Interviewer: The target is the head decoration protein from Negativicutes, possibly a single domain of it: MAELVQNVSSQNFDGLIGGTYPHLLTAGVTIVAGAGALKRGTVLGKVSASGKYTTADSSKTDGSQTGCAILINDVDASGEDDVVTEAYVAGMFNADKLIFGSSDTRAKQEDNLVLHNIYLTANH

The starting nanobody, numbered sequentially along its chain, is: EVQLVESGGGVVQPGGSLRLSCVASRIIYNLGIVAWYRQTPGNQRDWLATISSGGSTYYADSVKGRFTVSRDNAKNTVYLQMNSLRPEDTALYYCRDRPLDYWGQGTLVTVSS

Co-folded model of the target and the binder:
């Protein structure tokens, strides 16, 4: 209980977190090798059959078209291996600080994120 | 089940070039992030290069400057252009779809005088 509350204030150094409700939840995720260098705040989608994550891309059909997590820390998935890291899987986030794939927008992903308990601030 | 299919292997002299191709066995499956590997008998597969769905490329140091990975999304095909080939490049070459970890059977490249 105290860990979750404490993490909210220290995790918002860049304004990514848009509020305290719903509470931030985190989970371990595996980023696919070849996803490239990803920044904190990247919207992630899950490849359904493997459970691996990459930048959400609404043009896909493998499950990763659906944004469902927000990357917590910068990672470099440009090498040979998948990268194990953490992502937010619930919370309220400042939409202006999210990073969408080059073919995606807030408009394309917001409903997907809401279905995964990831809510965006209305005015940013 | 989807398998990847490599082609373009063969015998070439040192200093020569080859272009390998990688396709999916089913037309409906669009290739995602694709990586190339090679393997000599008794050794693990060595990673060579990866291309993202959007075309970003990443290379192992051992092949930078000599090998180029590319893709043609309209043909759902990934290529490995291998230049300045050396005898140590002789191996079985595989492609791998990284999001779902589909592999091919491999295509043999032999570099010998």
């Amino acid at each position: 209980m105290a860990e979750l509350v404490q993490n909210v204030s220290s995790q918002n150094f860049d304004g990514l977190i848009g509020g305290t409700y719903p509470h931030l939840l985190t989970a371990g995720v595996t980023i696919v090798a070849g996803a490239g260098a990803l920044k904190r705040g990247t919207v992630l989608g899950k490849v359904s059959a493997s459970g691996k994550y990459t930048t959400a891309d609404s043009s896909k059909t493998d499950g990763s078209q659906t944004g469902c997590a927000i990357l917590i820390n910068d990672v470099d998935a440009s090498g040979e291996d998948d990268v194990v890291t953490e992502a937010y899987v619930a919370g309220m986030f400042n939409a202006d600080k999210l990073i969408f794939g080059s073919s995606d927008t807030r408009a394309k992903q917001e409903d997907n994120l809401v279905l995964h308990n990831i809510y965006l601030t209305a005015n940013h | 089940e989807v398998q990847l299919v490599e082609s373009g292997g063969g015998v070439v002299q040192p200093g020569g070039s080859l272009r390998l191709s990688c396709v999916a066995s089913r037309i409906i499956y669009n290739l995602g992030i694709v990586a190339w590997y090679r393997q000599t008998p008794g050794n693990q597969r060595d990673w060579l290069a990866t291309i993202s769905s959007g075309g970003s490329t990443y290379y192992a140091d051992s092949v930078k400057g000599r090998f180029t990975v590319s893709r043609d999304n309209a043909k759902n095909t990934v290529y490995l252009q291998m230049n300045s080939l050396r005898p140590e490049d002789t191996a079985l070459y595989y492609c791998r779809d990284r999001p779902l970890d589909y592999w091919g059977q491999g295509t043999l490249v032999t570099v010998s005088s």

Designer: All structures and binding effects discussed here are predicted by computation rather than measured.

Interviewer: What does Y58E+D101L do to the starting design?

Designer: It is expected to hurt badly. The binder's Tyr58, in CDR2, rested against target Gly34, Gly36 and Ser78, while Asp101, in CDR3, formed a salt bridge with target Lys52. The mutant has no reliable predicted pose. Losing either the ring or the charge pair could be responsible.

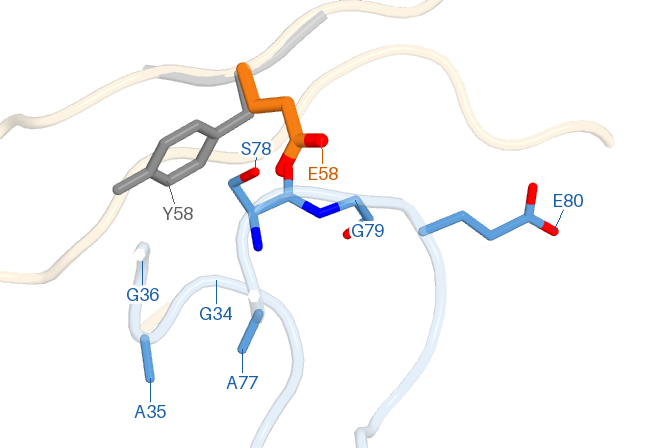
Y58E overlaid on the earlier pose near target Gly34, Gly36 and Ser78, with the old side chain gray, the new one orange and target residues blue. Dashes in these pictures mark polar contacts in a single prediction; only those that persist from model to model count as bonds in the text.

Interviewer: How about I33Y+R98V?

Designer: This pair is far inferior by the score. Binder Ile33, in CDR1, lay against target Val32 and Gly34. Arg98, in CDR3, made a salt bridge with target Asp82 and hydrogen bonds involving Glu80 and Lys52. Valine cannot supply that charge or reach, and tyrosine may be too bulky, but no convincing complex emerges to separate these explanations.

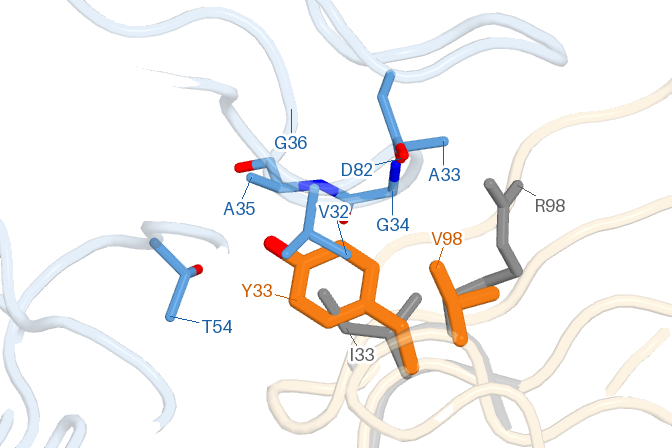
I33Y+R98V superimposed on the earlier pose, with target Val32, Gly34 and Asp82.

Interviewer: And N30S+S52N?

Designer: That is predicted to be neutral, so the starting design remains the incumbent. Binder position 30, in CDR1, has no stable contact with either side chain. Position 52, in CDR2, only grazes target Gly34 before and after.

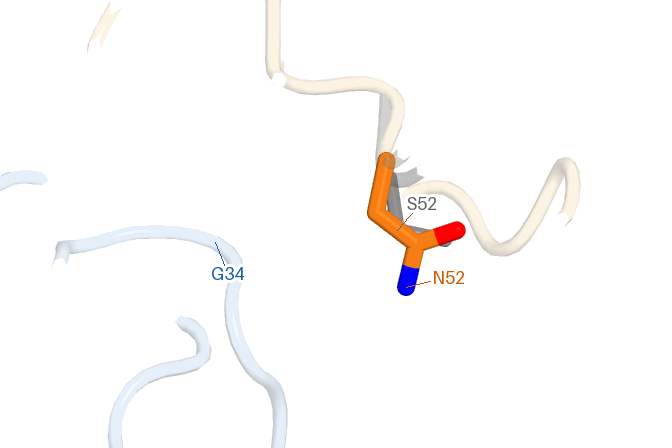
S52N beside target Gly34.

Interviewer: What happens with Y58Q+P99E?

Designer: The combination is predicted to be deleterious. Binder Gln58 keeps only Ser78 of the tyrosine's target partners. In CDR3, Pro99 touched target Val47 and made a backbone hydrogen bond to Ser50. Glu99 gives up that bond for one to target Thr54 and a salt bridge with Lys60, though it also approaches the negative Asp62. Meanwhile, binder Arg98 loses its bridge to target Asp82. The new polar contacts apparently do not repay the losses.

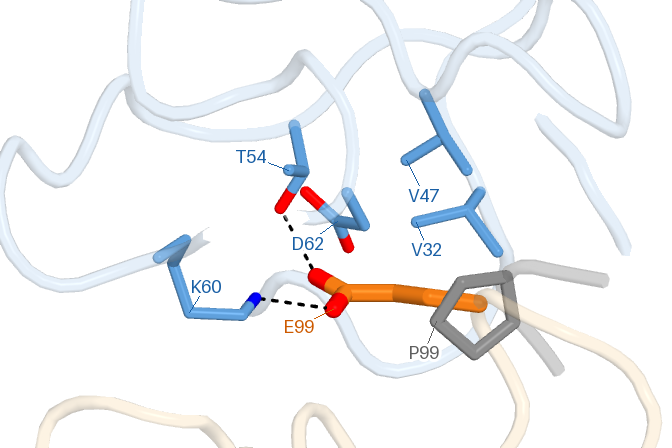
P99E among target Val47, Thr54, Lys60 and Asp62.

Interviewer: Where does S52N+L100T land?

Designer: It is superior by the score and becomes the incumbent. Binder Asn52 now hydrogen-bonds to the backbone of target Gly34, a natural partner for an amide because glycine leaves its backbone accessible. In CDR3, Leu100 touched target Val47 and Ala49. The smaller Thr100 keeps only Ala49, but neighboring Pro99 gains target Val32. Since S52N made no such bond in the earlier mutant, its value may depend on how CDR3 settles.

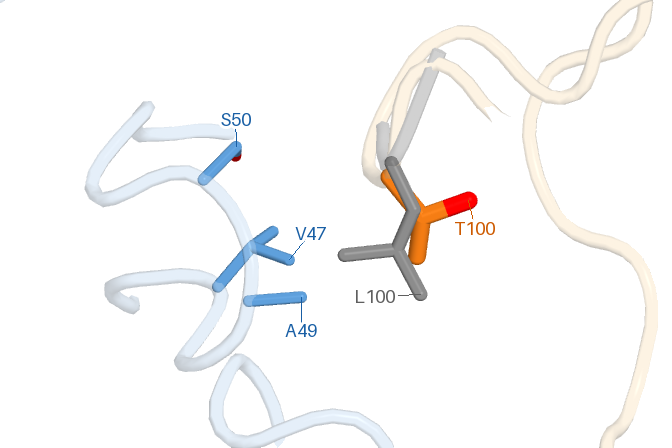
L100T next to target Val47, Ala49 and Ser50.

Interviewer: What does T100E do on that background?

Designer: A large setback: it is expected to hurt severely. Glutamate still touches target Ala49, but binder Pro99 loses target Val32 and Ile33 loses Ala35. A carboxylate beside a small nonpolar residue, with no salt bridge to compensate, is probably a poor match.

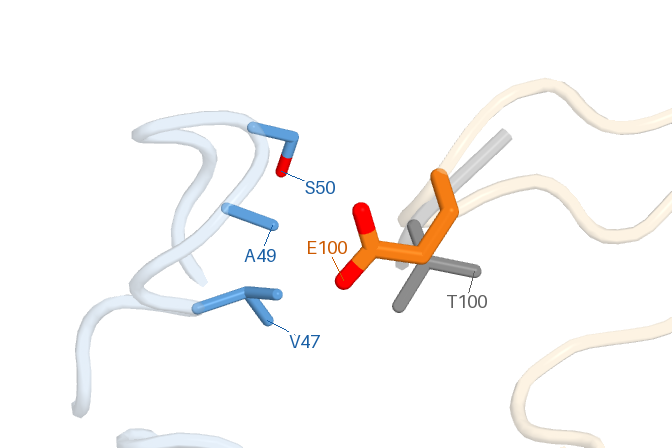
T100E with target Val47, Ala49 and Ser50.

Interviewer: How does N52E+R98G compare?

Designer: It is far inferior by the score, and its binding position becomes uncertain. Binder Asn52 bonded to the backbone of target Gly34, and glutamate lacks its hydrogen-bond donor. Glycine removes the side chain with which Arg98 reached target Glu80 and Asp82. Either loss could matter.

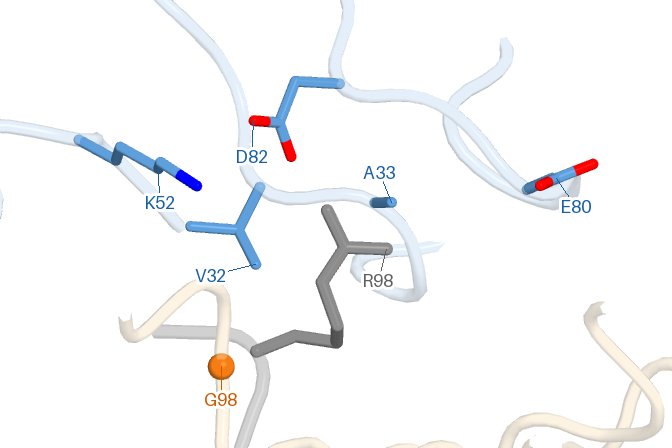
R98G placed on the earlier pose, near target Lys52, Glu80 and Asp82.

Interviewer: What about I33Q+P99V?

Designer: These replacements are predicted to be strongly deleterious, leaving no trustworthy pose. In the incumbent, binder Ile33 covers target Val32, Gly34 and Ala35, while Pro99 meets Val32 and Val47 and bonds to Ser50. Glutamine brings polarity to a nonpolar patch, and valine removes proline's constraint on the loop. Their effects cannot be separated here.

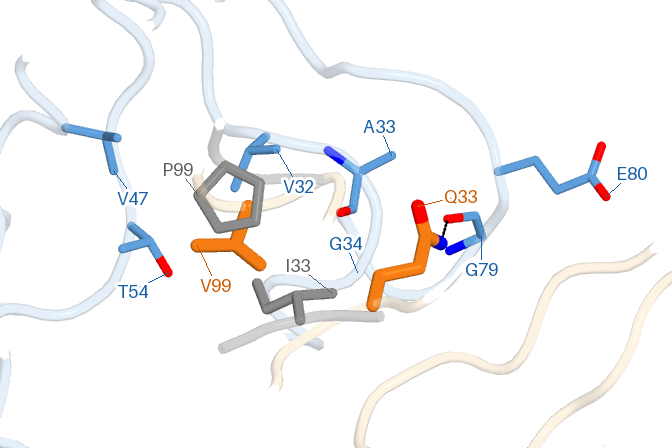
I33Q+P99V with target Val32, Gly34 and Val47.

Interviewer: And I33F+Y58H?

Designer: That is expected to hurt greatly, and the mutant cannot be placed on the target with confidence. Phenylalanine keeps binder position 33 hydrophobic but may be the wrong shape for target Val32, Gly34 and Ala35. Histidine offers a smaller, more polar ring where Tyr58 met target Gly34 and Ser78.

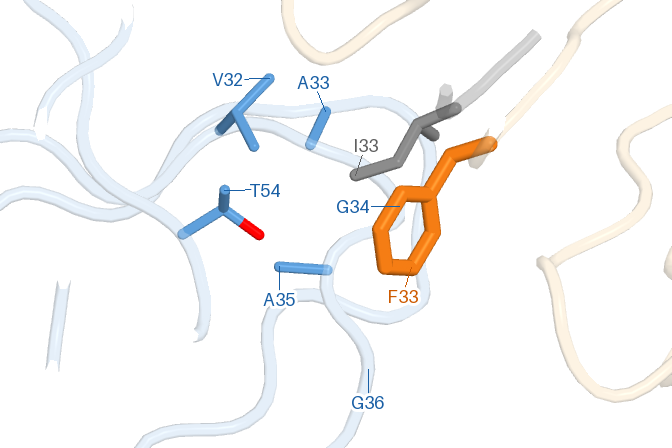
I33F beside target Val32, Gly34 and Ala35.

Interviewer: How does Y58S+P99Y fare?

Designer: By the score, it is far inferior. Binder Ser58 trades the ring's packing for a hydrogen bond to the backbone of target Ser78. Tyr99 retains proline's contacts and adds target Thr54 and Asp62. However, binder Asn52 loses its bond to target Gly34, and Ile33 loses Ala35. Extra bulk in CDR3 may disturb the other loops, though the serine could share the blame.

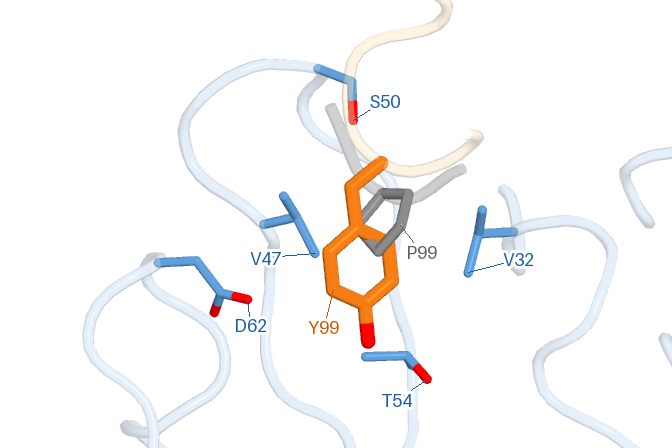
P99Y among target Val32, Val47, Ser50, Thr54 and Asp62.

Interviewer: What comes of N30S+Y58N?

Designer: The pair is predicted to be roughly neutral, and the incumbent stays. Binder position 30 merely brushes target Lys60 either way. Asn58 swaps packing for a hydrogen bond to the backbone of target Ser78. Binder Ile33, the framework residue Trp47 and Asn52 each lose a contact, so the contacts do not explain the tie well. Still, a ring at 58 appears dispensable here.

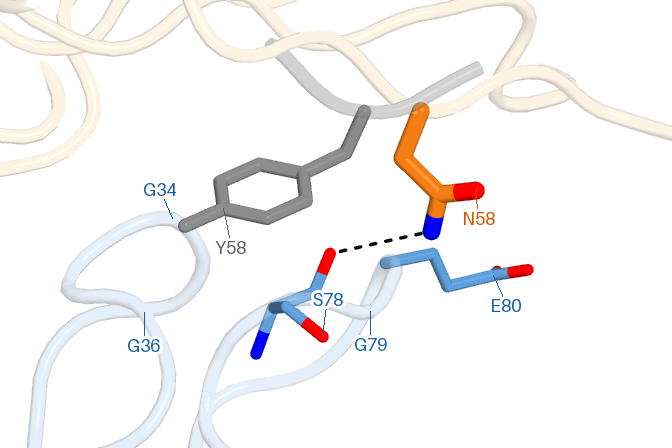
Y58N near target Gly34, Ser78 and Gly79.

Interviewer: And N30H+R98W?

Designer: It is predicted to be highly deleterious, with no dependable pose. Binder Asn30 only skimmed target Ser59 and Lys60, whereas Arg98 engaged Glu80 and Asp82. Tryptophan is bulky and uncharged, making it the likelier culprit. Every mutant lacking Arg98 has lost its pose, although each carried a second replacement.

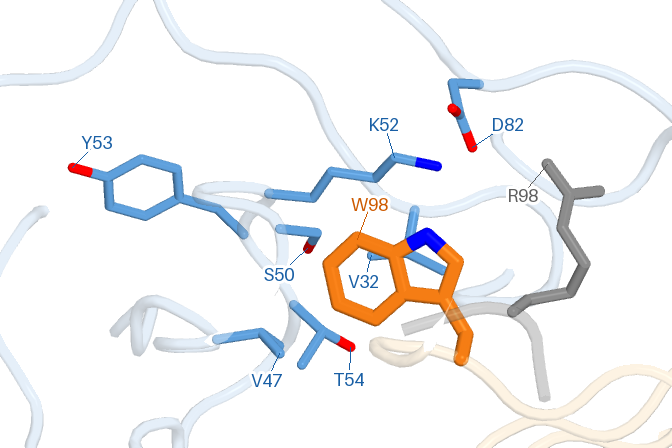
R98W overlaid on the earlier pose, with target Val47, Lys52 and Asp82.

Interviewer: What is the verdict on G32D+S56G?

Designer: It is expected to help, and both replacements enter the incumbent. Binder Gly32, in CDR1, scarcely reached target Lys60. Asp32 forms a salt bridge with it, despite the like charge of target Asp62 nearby. Position 56, in CDR2, has no lasting contact before or after. The bridge is the visible explanation, but Gly56 could contribute through loop shape.

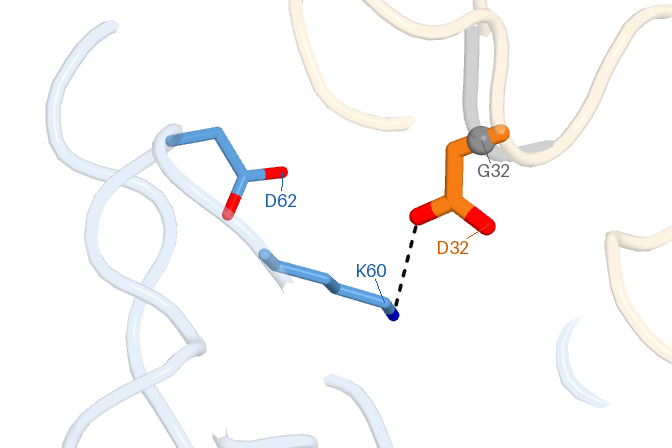
G32D with target Lys60 and Asp62.

Interviewer: How about N52S+Y58R?

Designer: This mutant is inferior by the score. Binder Arg58 forms a salt bridge with target Glu80 and bonds to the backbone of Ser78, while Trp47, Thr50 and Arg98 also gain interactions with Glu80. But binder Ser52 loses the bond to target Gly34, Arg58 leaves that glycine too, and Ile33 loses Val32 and Ala35. The gains around Glu80 seem not to offset the looser hold on the Gly34 loop.

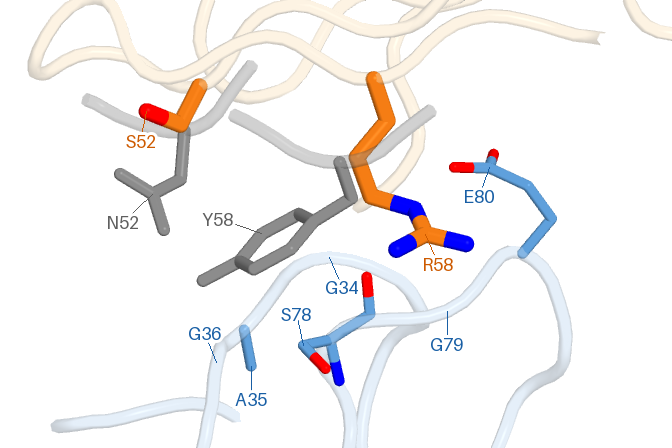
N52S+Y58R near target Gly34, Ser78 and Glu80.

Interviewer: What if T100L is made alone?

Designer: Restoring leucine is expected to hurt. It regains target Val47 alongside Ala49, but binder Pro99 loses target Val32 and Ile33 loses Ala35, just as with glutamate. This isolates a preference for threonine, plausibly because a compact side chain lets its neighbors settle closer.

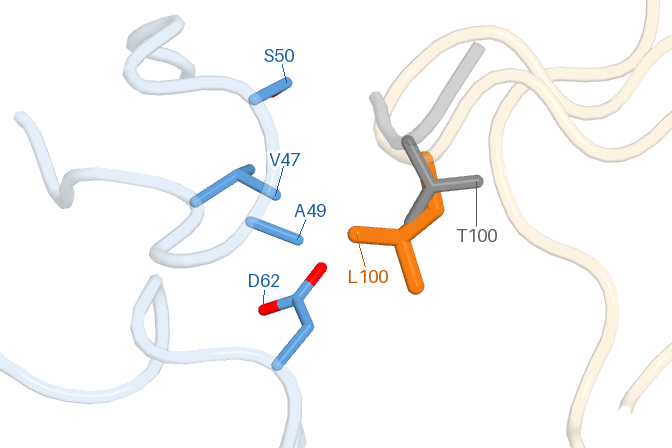
T100L beside target Val47, Ala49 and Ser50.

Interviewer: And Y58W?

Designer: It is predicted to be beneficial and takes over as the incumbent. Binder Tyr58 touched target Gly34 and Ser78, and tryptophan extends that coverage to Gly36 and Gly79. Binder Trp47 and Thr50 both gain hydrogen bonds to the backbone of target Gly79, although Ile33 gives up Val32 and Ala35. The broad, flat ring probably suits the exposed backbone of these two glycine-containing loops.

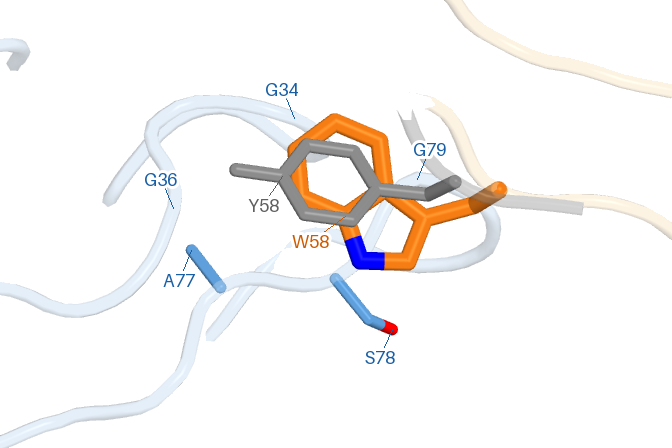
Y58W against target Gly34, Gly36, Ser78 and Gly79.

Interviewer: Which design comes out best overall?

Designer: The one carrying G32D+S52N+S56G+Y58W+L100T. It is far superior to the start by the score, and its predicted interface is confident. Its sequence is: EVQLVESGGGVVQPGGSLRLSCVASRIIYNLDIVAWYRQTPGNQRDWLATINSGGGTWYADSVKGRFTVSRDNAKNTVYLQMNSLRPEDTALYYCRDRPTDYWGQGTLVTVSS

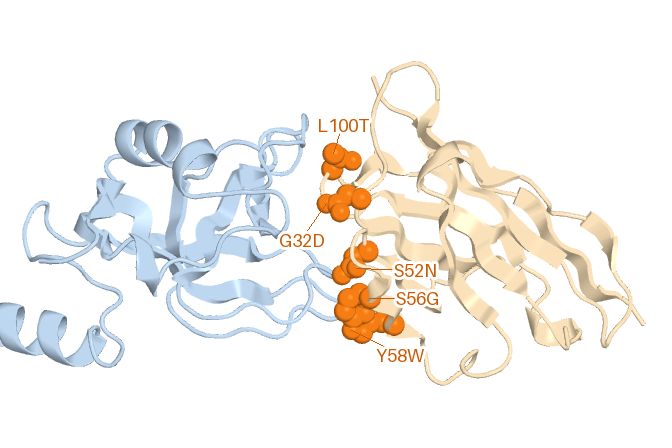
The whole final complex, with the target pale blue, the binder pale orange and side chains that differ from the start as orange spheres.

Interviewer: What does this target want from a binder?

Designer: The predictions favor close contact with the backbone of the target's Gly34 and Gly79 loops. Binder Trp58 spans both, Asn52 bonds to Gly34 with Ile33 packed alongside, and Trp47 and Thr50 bond to Gly79. Tryptophan at 58 has direct support, though asparagine was tolerated in one pair.

In CDR3, they favor a compact Thr100 against target Ala49, and keeping Pro99 against Val32 and Val47. They also favor opposite charges meeting: binder Arg98 with target Asp82, Asp101 with Lys52, and Asp32 with Lys60. Apart from Thr100, the evidence for these residues comes from paired replacements.

They disfavor glutamate or leucine at 100 and, less certainly, any replacement of Arg98 or Pro99, or an aromatic or polar residue at 33. Added contacts, even salt bridges, bring no assured gain in predicted binding when neighboring residues lose theirs.